Biochemist: The target is a HIRAN domain-containing protein from Micrococcaceae: MKSYRAGYVSAESAKEHLVPGPDGRPPLRLVSSNNGLDLALPSGQLVDYKTLALRHFSIFAFRVVGTGYYDDEDKPRRFRNGQRLGILREPGNEYDPNAVALTAGRPAAKIGYVNKQRAKWVAEMLDSGQELSAIVIQTKSSPRALITTPEMLEYLQRD

The starting binder is a nanobody: QVQLVESGGGSVQAGGSLRLSCAASGSTSGITDTGWYRQAPGKQRELVAAIFPGNSTLYADFVKGRFTISRDNAKNTVYLQMNSLKPEDTAVYYCKAFQPLGGRPDIFRSYWGQGTQVTVSS

In silico complex, binder last:
């Protein structure tokens, strides 16, 4: 894994760095940083997960919510960066028909949800037949995950 | 609330040109960025070009200057001008647009068009 350089490309210039190569993929890799996992360019500069162009490659980051509800108060669930999460669409959820649950462990157990405001959009992708994969990218008190296609995730995790 | 309709597809000989249109209708206020994608048989859908607020653009490397994305805001239409077409460009072409929800720029809905077939004969 290539060492990163401090500093993010500016929001205004970020899309100029995301030109897809011959394989149709942006020149990005996941790298370890002090904040967990970040998206790095070949230069070592980082691309903020909020960059609008990323959604054209189905790369999305979101906060995992409801984790305290599914934790044992005596044994809080521990996440690690890069941990794969299962994605469970819950169209019959009595509180939110757009609910998208996240699972971890064997046997798989629900650990939380995609944030409600973003859940509608993720649900629409899943309901249209889009395959998605998720990993943990930040583990501190408000865990964050990246959702993307399985193929893009494999690509982003390449050496 | 937003409907996207692609048009302009068809069959052409290699070296020919086509112009695709992606017309948006309905509650189109606030649509920000729009992308053209394509999907060939047996392949994954891939980004061809995108246009952003301020008319900056992003092109896939395989475009190599042959395609141009543009926007006519008065008509709520995004175009893809496709020149020097090759048999490898044969695919269903889709447009996708993003629209912010609830006043938060990182919360949005996206819409796909139904697709238009482009066939390039050798």
């Amino acid at each position: 894994m290539k060492s990163y350089r401090a500093g993010y490309v500016s929001a205004e210039s970020a899309k100029e760095h995301l030109v897809p190569g011959p394989d149709g993929r942006p020149p990005l890799r996941l790298v370890s940083s002090n904040n967990g996992l970040d998206l790095a360019l070949p230069s070592g500069q980082l691309v903020d997960y909020k960059t609008l162009a990323l959604r054209h490659f189905s790369i999305f980051a979101f906060r995992v919510v409801g984790t305290g509800y599914y934790d044992d108060e005596d044994k809080p669930r521990r996440f690690r960066n890069g941990q794969r999460l299962g994605i469970l669409r819950e169209p019959g959820n009595e509180y939110d028909p757009n609910a998208v649950a996240l699972t971890a462990g064997r046997p798989a157990a629900k650990i939380g949800y995609v944030n409600k405001q973003r859940a509608k959009w993720v649900a629409e992708m899943l309901d249209s037949g889009q395959e998605l994969s998720a990993i943990v990218i930040q583990t501190k008190s408000s865990p964050r995950a990246l959702i993307t296609t399985p193929e893009m995730l494999e690509y982003l995790q390449r050496d | 609330q937003v409907q996207l309709v692609e048009s302009g597809g068809g069959s052409v000989q290699a070296g020919g040109s086509l112009r695709l249109s992606c017309a948006a209708s309905g509650s189109t206020s606030g649509i920000t960025d729009t992308g053209w994608y394509r999907q060939a048989p047996g392949k994954q859908r891939e980004l061809v070009a995108a246009i952003f607020p301020g008319n900056s653009t992003l092109y896939a490397d395989f475009v190599k200057g042959r395609f141009t994305i543009s926007r006519d805001n008065a008509k709520n239409t995004v175009y893809l001008q496709m020149n020097s077409l090759k048999p490898e460009d044969t695919a269903v072409y889709y447009c996708k647009a993003f629209q912010p929800l609830g006043g938060r720029p990182d919360i949005f809905r996206s819409y796909w068009g139904q697709g238009t077939q482009v066939t390039v004969s050798s």

Where do they meet?

Structural biologist: On a patch of target helices and loops. The binder's Asp33 and Phe98 contact the target's Arg55 and His56, its framework reaches Pro20 and Phe57, and its CDR3 loop extends toward Arg118, Lys120, Trp121 and Glu124. Numbering is sequential along each chain, with no antibody scheme. Every structure and outcome here is computed, not measured.

Biochemist: Gain, loss or no change from phenylalanine in place of the binder's Asp106?

Structural biologist: A large predicted loss. This CDR3 aspartate makes a salt bridge and a backbone hydrogen bond with the target's Arg118. Phenylalanine cannot pair with that charge, which may be why the design has no reliable placement.

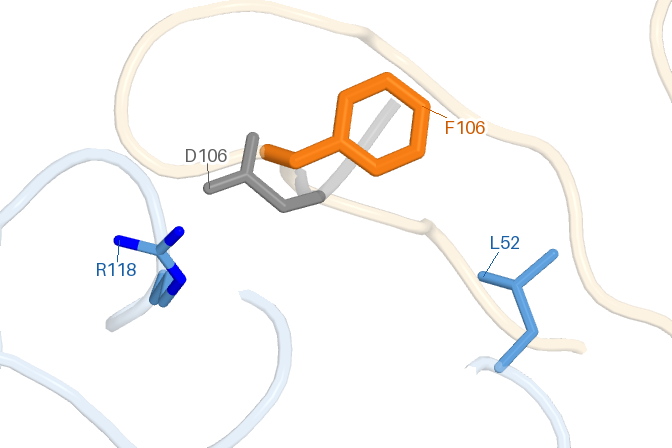
Phenylalanine (orange) in place of Asp106 (gray), overlaid on the earlier pose, with target Leu52 and Arg118 in blue. Here and below, any dashes link polar atoms that lie close in one sampled model; the text follows the consensus of the predictions, so the two can differ.

Biochemist: Should I expect asparagine in place of Phe98 to leave binding intact, or change it?

Structural biologist: Expect a change, much for the worse. The ring rests against the target's Arg55 and His56, a surface that a small polar amide probably cannot cover. No convincing complex emerges.

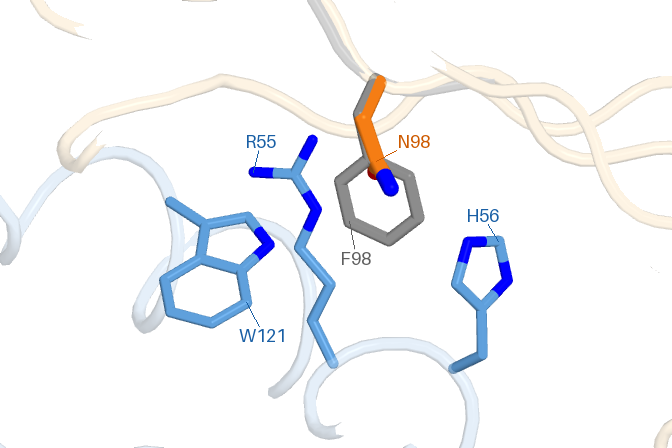
Asparagine in place of Phe98, overlaid on the earlier pose beside target Arg55, His56 and Trp121.

Biochemist: Suppose I order aspartate in place of Phe98 with asparagine in place of Phe108. Better or worse?

Structural biologist: Far worse; predicted binding drops and the pose becomes uncertain. Both rings touch the target's Arg55, and Phe108 also meets its Trp121. Losing aromatic packing is the likely cause, though I can't divide the cost between the swaps.

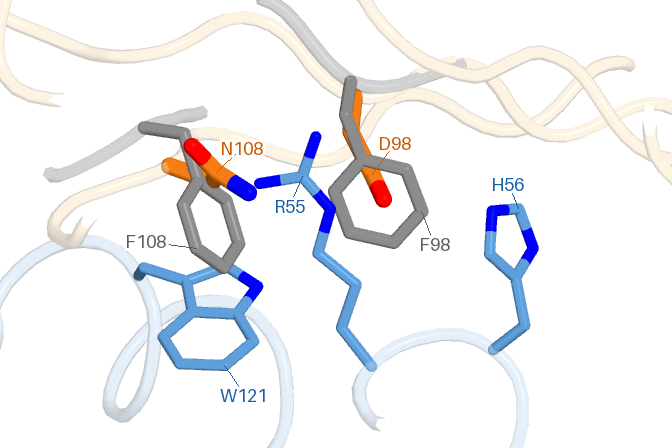
Aspartate in place of Phe98 and asparagine in place of Phe108, overlaid near target Arg55, His56 and Trp121.

Biochemist: Gain or loss from phenylalanine in place of Tyr59 plus lysine in place of Ser110?

Structural biologist: A large computed loss, with no dependable pose. Tyr59, in CDR2, only grazes the target's Val19 and Pro20, as Ser110 does its Trp121 and Glu124. Such faint contacts don't explain the result.

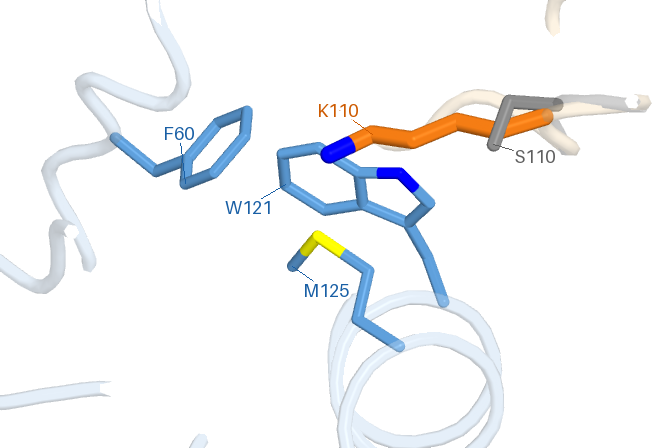
Lysine in place of Ser110, overlaid near target Phe60, Trp121 and Met125.

Biochemist: Does aspartate in place of Thr34 leave binding intact?

Structural biologist: No, predicted binding falls sharply. This CDR1 threonine hardly reaches the target's His56, yet the variant cannot be placed reliably. An added charge beside the binder's Asp33 might disturb the loop, but that is conjecture.

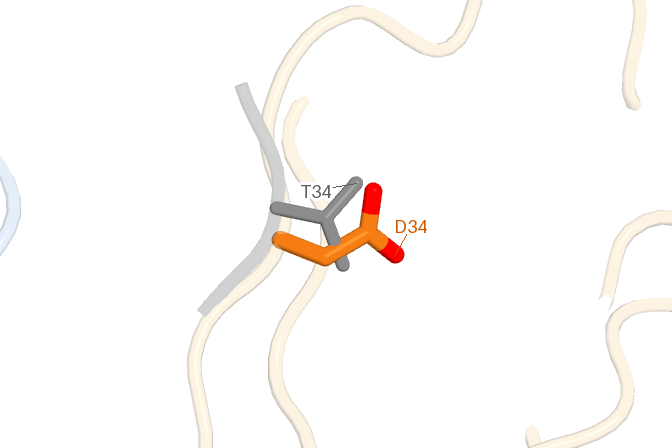
Aspartate in place of Thr34, with no target residue near enough to draw.

Biochemist: Would threonine in place of Arg109 bind better or worse than the incumbent, still our starting design?

Structural biologist: Far better in the prediction, so it becomes the incumbent. Arginine forms a salt bridge with the target's Glu124 but sits near the positive Lys120. Threonine hydrogen-bonds to Glu124 and packs against Lys120, plausibly removing repulsion while keeping a polar partner. The binder's Pro105 also gains contact with target Leu52.

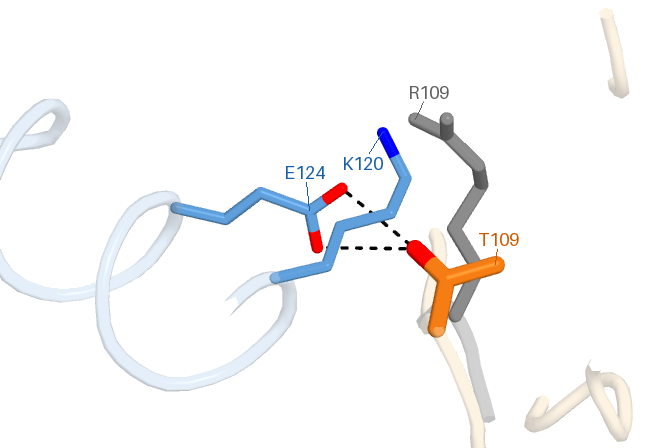
Threonine in place of Arg109, with target Lys120 and Glu124.

Biochemist: With Thr109 carried forward, gain or loss from phenylalanine in place of Asp106?

Structural biologist: Again a large predicted loss, without a trustworthy pose. Thr109 apparently cannot compensate for giving up the salt bridge to the target's Arg118.

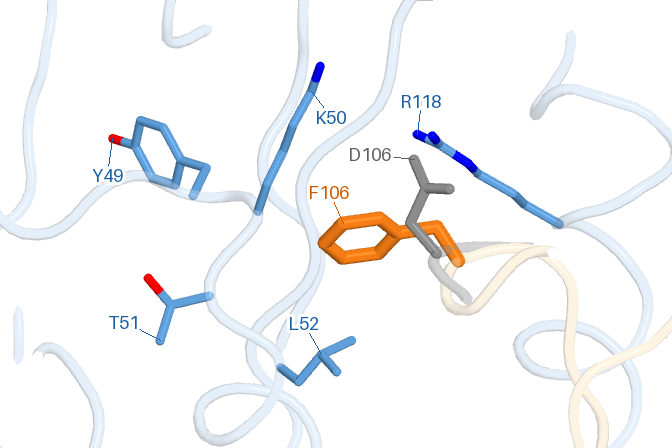
Phenylalanine in place of Asp106, near target Lys50, Leu52 and Arg118.

Biochemist: Should I expect asparagine in place of Thr109 to change binding?

Structural biologist: Yes, it is predicted to weaken. Asparagine loses the hydrogen bond to the target's Glu124 and only brushes Lys120, while the binder's Pro105 lets go of target Leu52. Being neutral seems insufficient here; shape probably matters too.

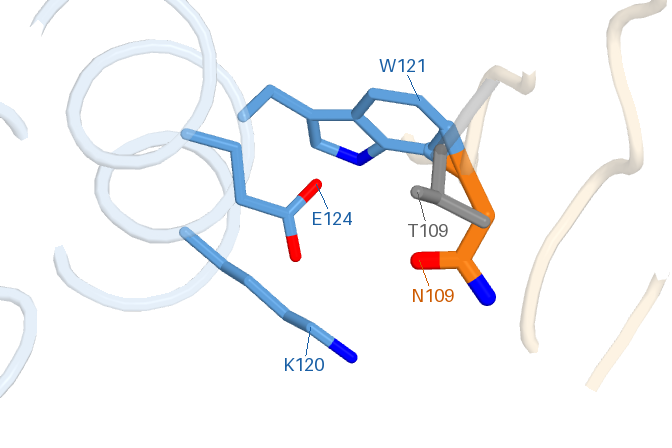
Asparagine in place of Thr109, with target Lys120, Trp121 and Glu124.

Biochemist: I'm considering ordering aspartate in place of Ser110. Better or worse?

Structural biologist: Much worse, as modelled. Either residue hydrogen-bonds to the target's Trp121, but aspartate brings a negative charge close to its Glu124, so repulsion is a likely cause. The binder's Pro105 loses its packing here too.

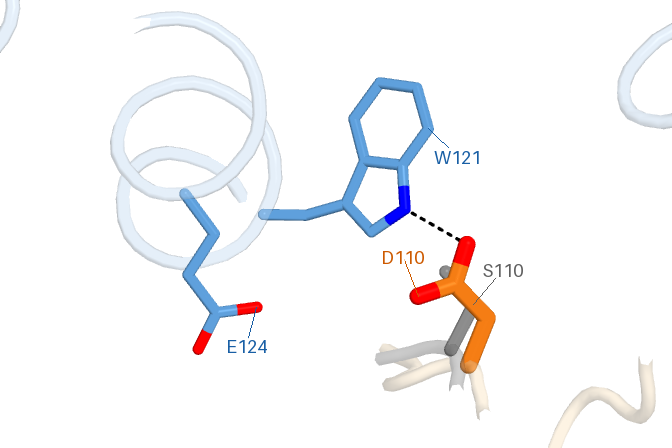
Aspartate in place of Ser110, with target Trp121 and Glu124.

Biochemist: Gain, loss or no change from phenylalanine in place of Asp106 together with tyrosine in place of Ile107?

Structural biologist: A predicted gain, and both swaps join the incumbent. Phe106 trades the salt bridge for packing against the target's Lys50, Leu52, Phe60 and Arg118. Tyr107 keeps isoleucine's contact with target Gln117 and adds Lys120. Lysine and arginine have long hydrocarbon stems, so even a basic patch can accommodate rings. Elsewhere, new packing appears at target Leu18, Gln117 and Trp121, while some packing on His56 and a hydrogen bond to Lys15 disappear.

Phe106 alone fares badly on the same background, so it appears to need its new neighbour. No design shows what Tyr107 does alone.

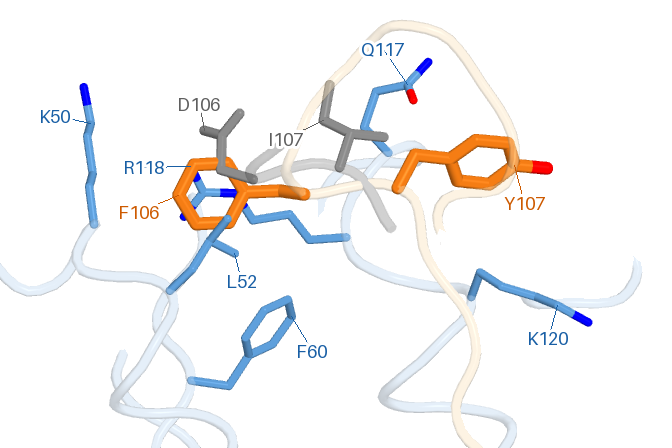
Phenylalanine in place of Asp106 and tyrosine in place of Ile107, with target Lys50, Leu52, Phe60, Gln117, Arg118 and Lys120.

Biochemist: Will glutamate in place of Gly54 leave binding intact, or change it?

Structural biologist: Change it for the better, by prediction, and this swap is kept. The CDR2 glycine has no lasting target contact, whereas glutamate reaches the target's Lys15, a salt bridge that probably explains the gain. The binder's Asp61 also picks up target Val19, and Ser110 gains a hydrogen bond to target Glu124.

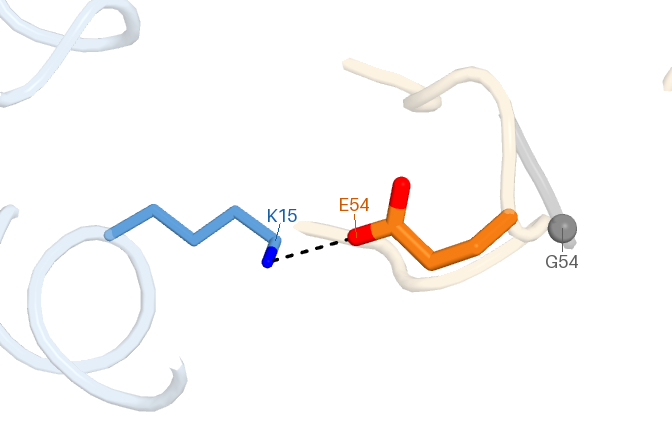
Glutamate in place of Gly54, with target Lys15.

Biochemist: Is a design with tyrosine in place of Phe98 and serine in place of Phe106 better or worse than that incumbent?

Structural biologist: Far worse; computed binding drops. Tyr98 keeps the target's Arg55 and His56 and adds a hydrogen bond to the Arg55 backbone, but loses Trp121. Ser106 offers only a backbone hydrogen bond to target Arg118. Lost packing may outweigh the new bonds, though neither swap is isolated.

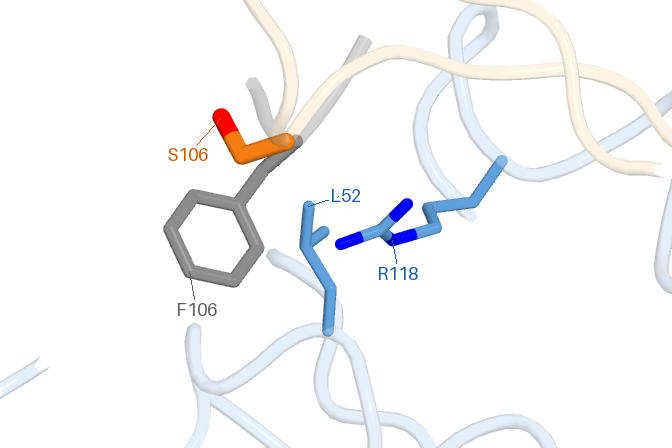
Serine in place of Phe106, with the old binder overlaid on the new pose near target Leu52 and Arg118.

Biochemist: Gain or loss from leucine in place of both Lys96 and Phe98?

Structural biologist: A large predicted loss, leaving no credible pose. Lys96 merely skims the target's Trp121, while Phe98 lies against Arg55, His56 and Trp121. Leucine may be a poor substitute for a flat ring, but the swap at 96 could contribute.

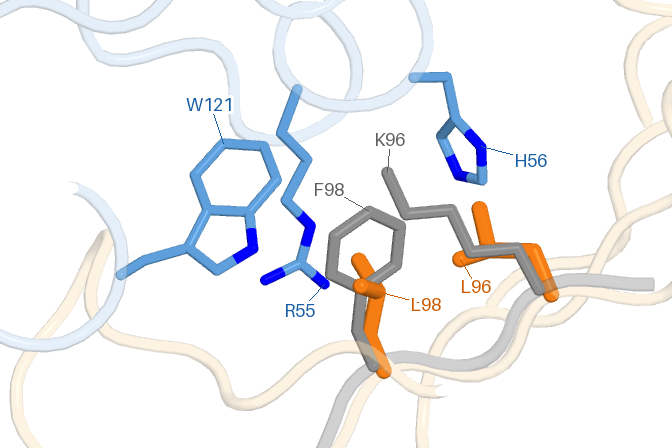
Leucine in place of Lys96 and Phe98, overlaid near target Arg55, His56 and Trp121.

Biochemist: Should I expect glutamate in place of Phe106 to change binding?

Structural biologist: Expect it to worsen. Glutamate touches the target's Arg118 and makes a backbone hydrogen bond to it, but forms no salt bridge and gives up Lys50, Leu52 and Phe60. The binder's Phe108 also loses target Phe60, and Ser110 its bonds to target Glu124. In this loop, broad packing seems worth more than a complementary charge.

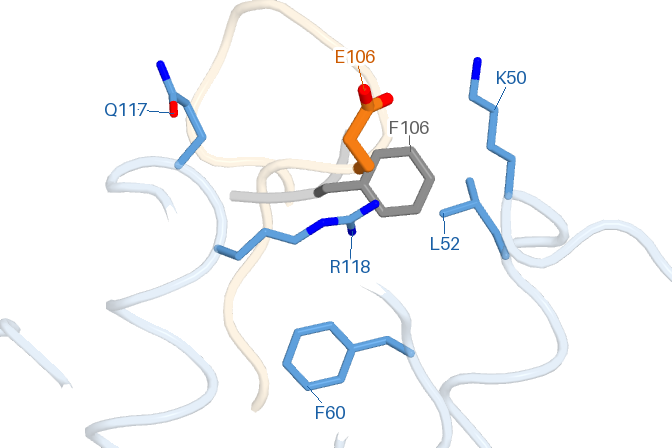
Glutamate in place of Phe106, near target Lys50, Leu52, Phe60 and Arg118.

Biochemist: And if I order leucine in place of Pro105 along with glutamate in place of Phe106?

Structural biologist: Predicted binding is far worse than the incumbent's. Proline only lightly touches the target's Leu52 and Arg55; leucine packs against the former and makes a backbone hydrogen bond to the latter. But Glu106 holds just a backbone hydrogen bond to target Arg118. Removing proline may also loosen the loop, compounding the loss of the ring.

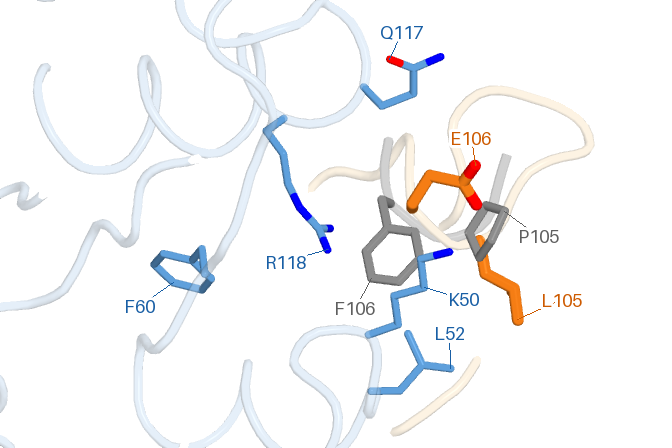
Leucine in place of Pro105 and glutamate in place of Phe106, near target Lys50, Leu52, Phe60 and Arg118.

Biochemist: Gain, loss or no change from valine in place of Phe106 and serine in place of Tyr107?

Structural biologist: A large modelled loss. Valine reaches only the target's Arg118. Serine contacts target Gln117 and bonds to its backbone, but lacks tyrosine's packing on Lys120 and the hydrogen bond it makes to target Asn98 in the incumbent. Together, the smaller side chains probably leave this surface underfilled.

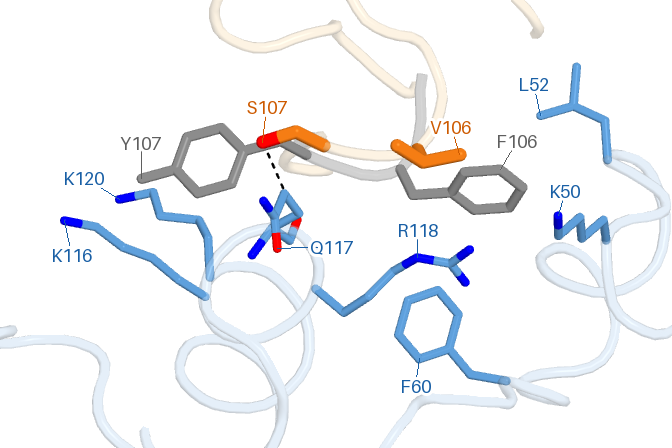
Valine in place of Phe106 and serine in place of Tyr107, near target Leu52, Phe60, Gln117, Arg118 and Lys120.

Biochemist: Does valine in place of Phe108 leave binding intact?

Structural biologist: No, it is predicted to be much weaker, with no settled pose. Phe108 spans the target's Arg55, Phe60 and Trp121. Valine is hydrophobic too, but presumably too short to bridge them.

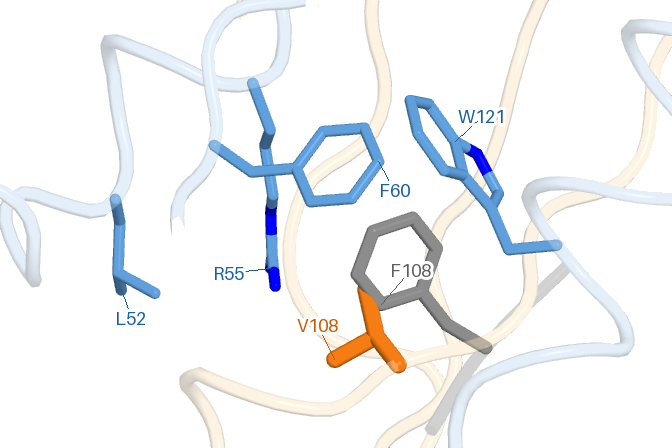
Valine in place of Phe108, with target Leu52, Arg55, Phe60 and Trp121.

Biochemist: I'm deciding whether to order glutamate in place of Arg104. Better or worse?

Structural biologist: Neither; predicted binding is about the same, and the incumbent stays. Arginine leans on the target's Gln117, while glutamate finds no regular partner. A few other contacts shift, but tolerance of a charge reversal suggests this side chain contributes little.

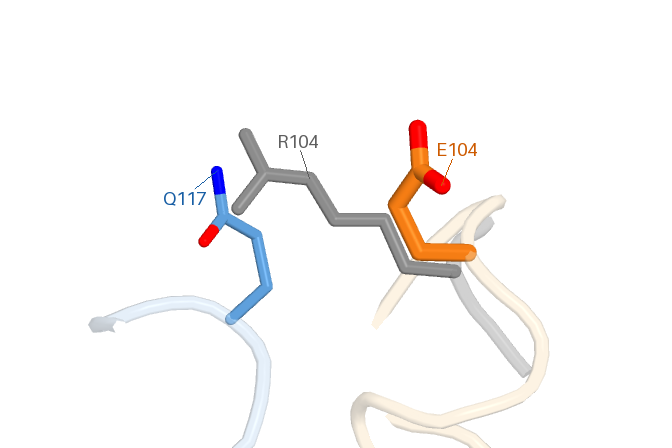
Glutamate in place of Arg104, with target Gln117.

Biochemist: Which design comes out best overall?

Structural biologist: The one with glutamate in place of Gly54, phenylalanine in place of Asp106, tyrosine in place of Ile107 and threonine in place of Arg109: QVQLVESGGGSVQAGGSLRLSCAASGSTSGITDTGWYRQAPGKQRELVAAIFPENSTLYADFVKGRFTISRDNAKNTVYLQMNSLKPEDTAVYYCKAFQPLGGRPFYFTSYWGQGTQVTVSS

It is predicted to bind far better than the start, with a confidently modelled interface.

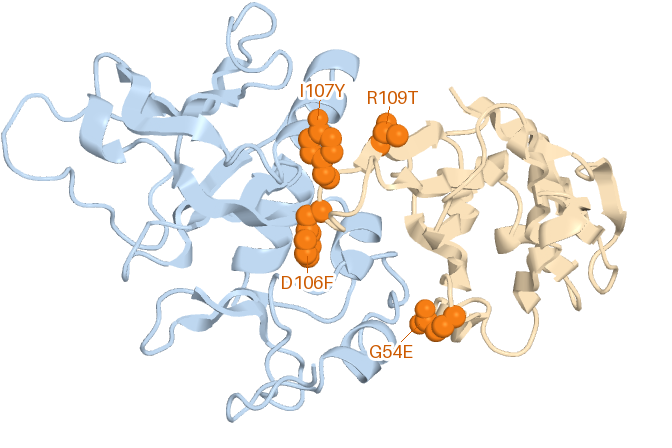
The whole final complex, with the target pale blue, the binder pale orange and the changed side chains as orange spheres.

Biochemist: So what does this target want from a binder?

Structural biologist: The predictions favor an aromatic CDR3. That means phenylalanines at 98 and 108 against the target's Arg55 and Trp121, and Phe106 paired with Tyr107 to cover target Leu52, Phe60 and the nearby basic side chains. Around those rings they favor matched polar groups: glutamate at 54 for target Lys15, threonine at 109 for Glu124, and serine at 110 for Trp121 and Glu124. The binder's Thr32, Asp33 and Tyr37 also bond to target Arg55 or His56, although no swap tests them.

The predictions argue against shrinking the rings, introducing Phe106 by itself, putting aspartate at 34, or placing like charges beside the target's Lys120 or Glu124. Binder position 104 appears to leave room for variation.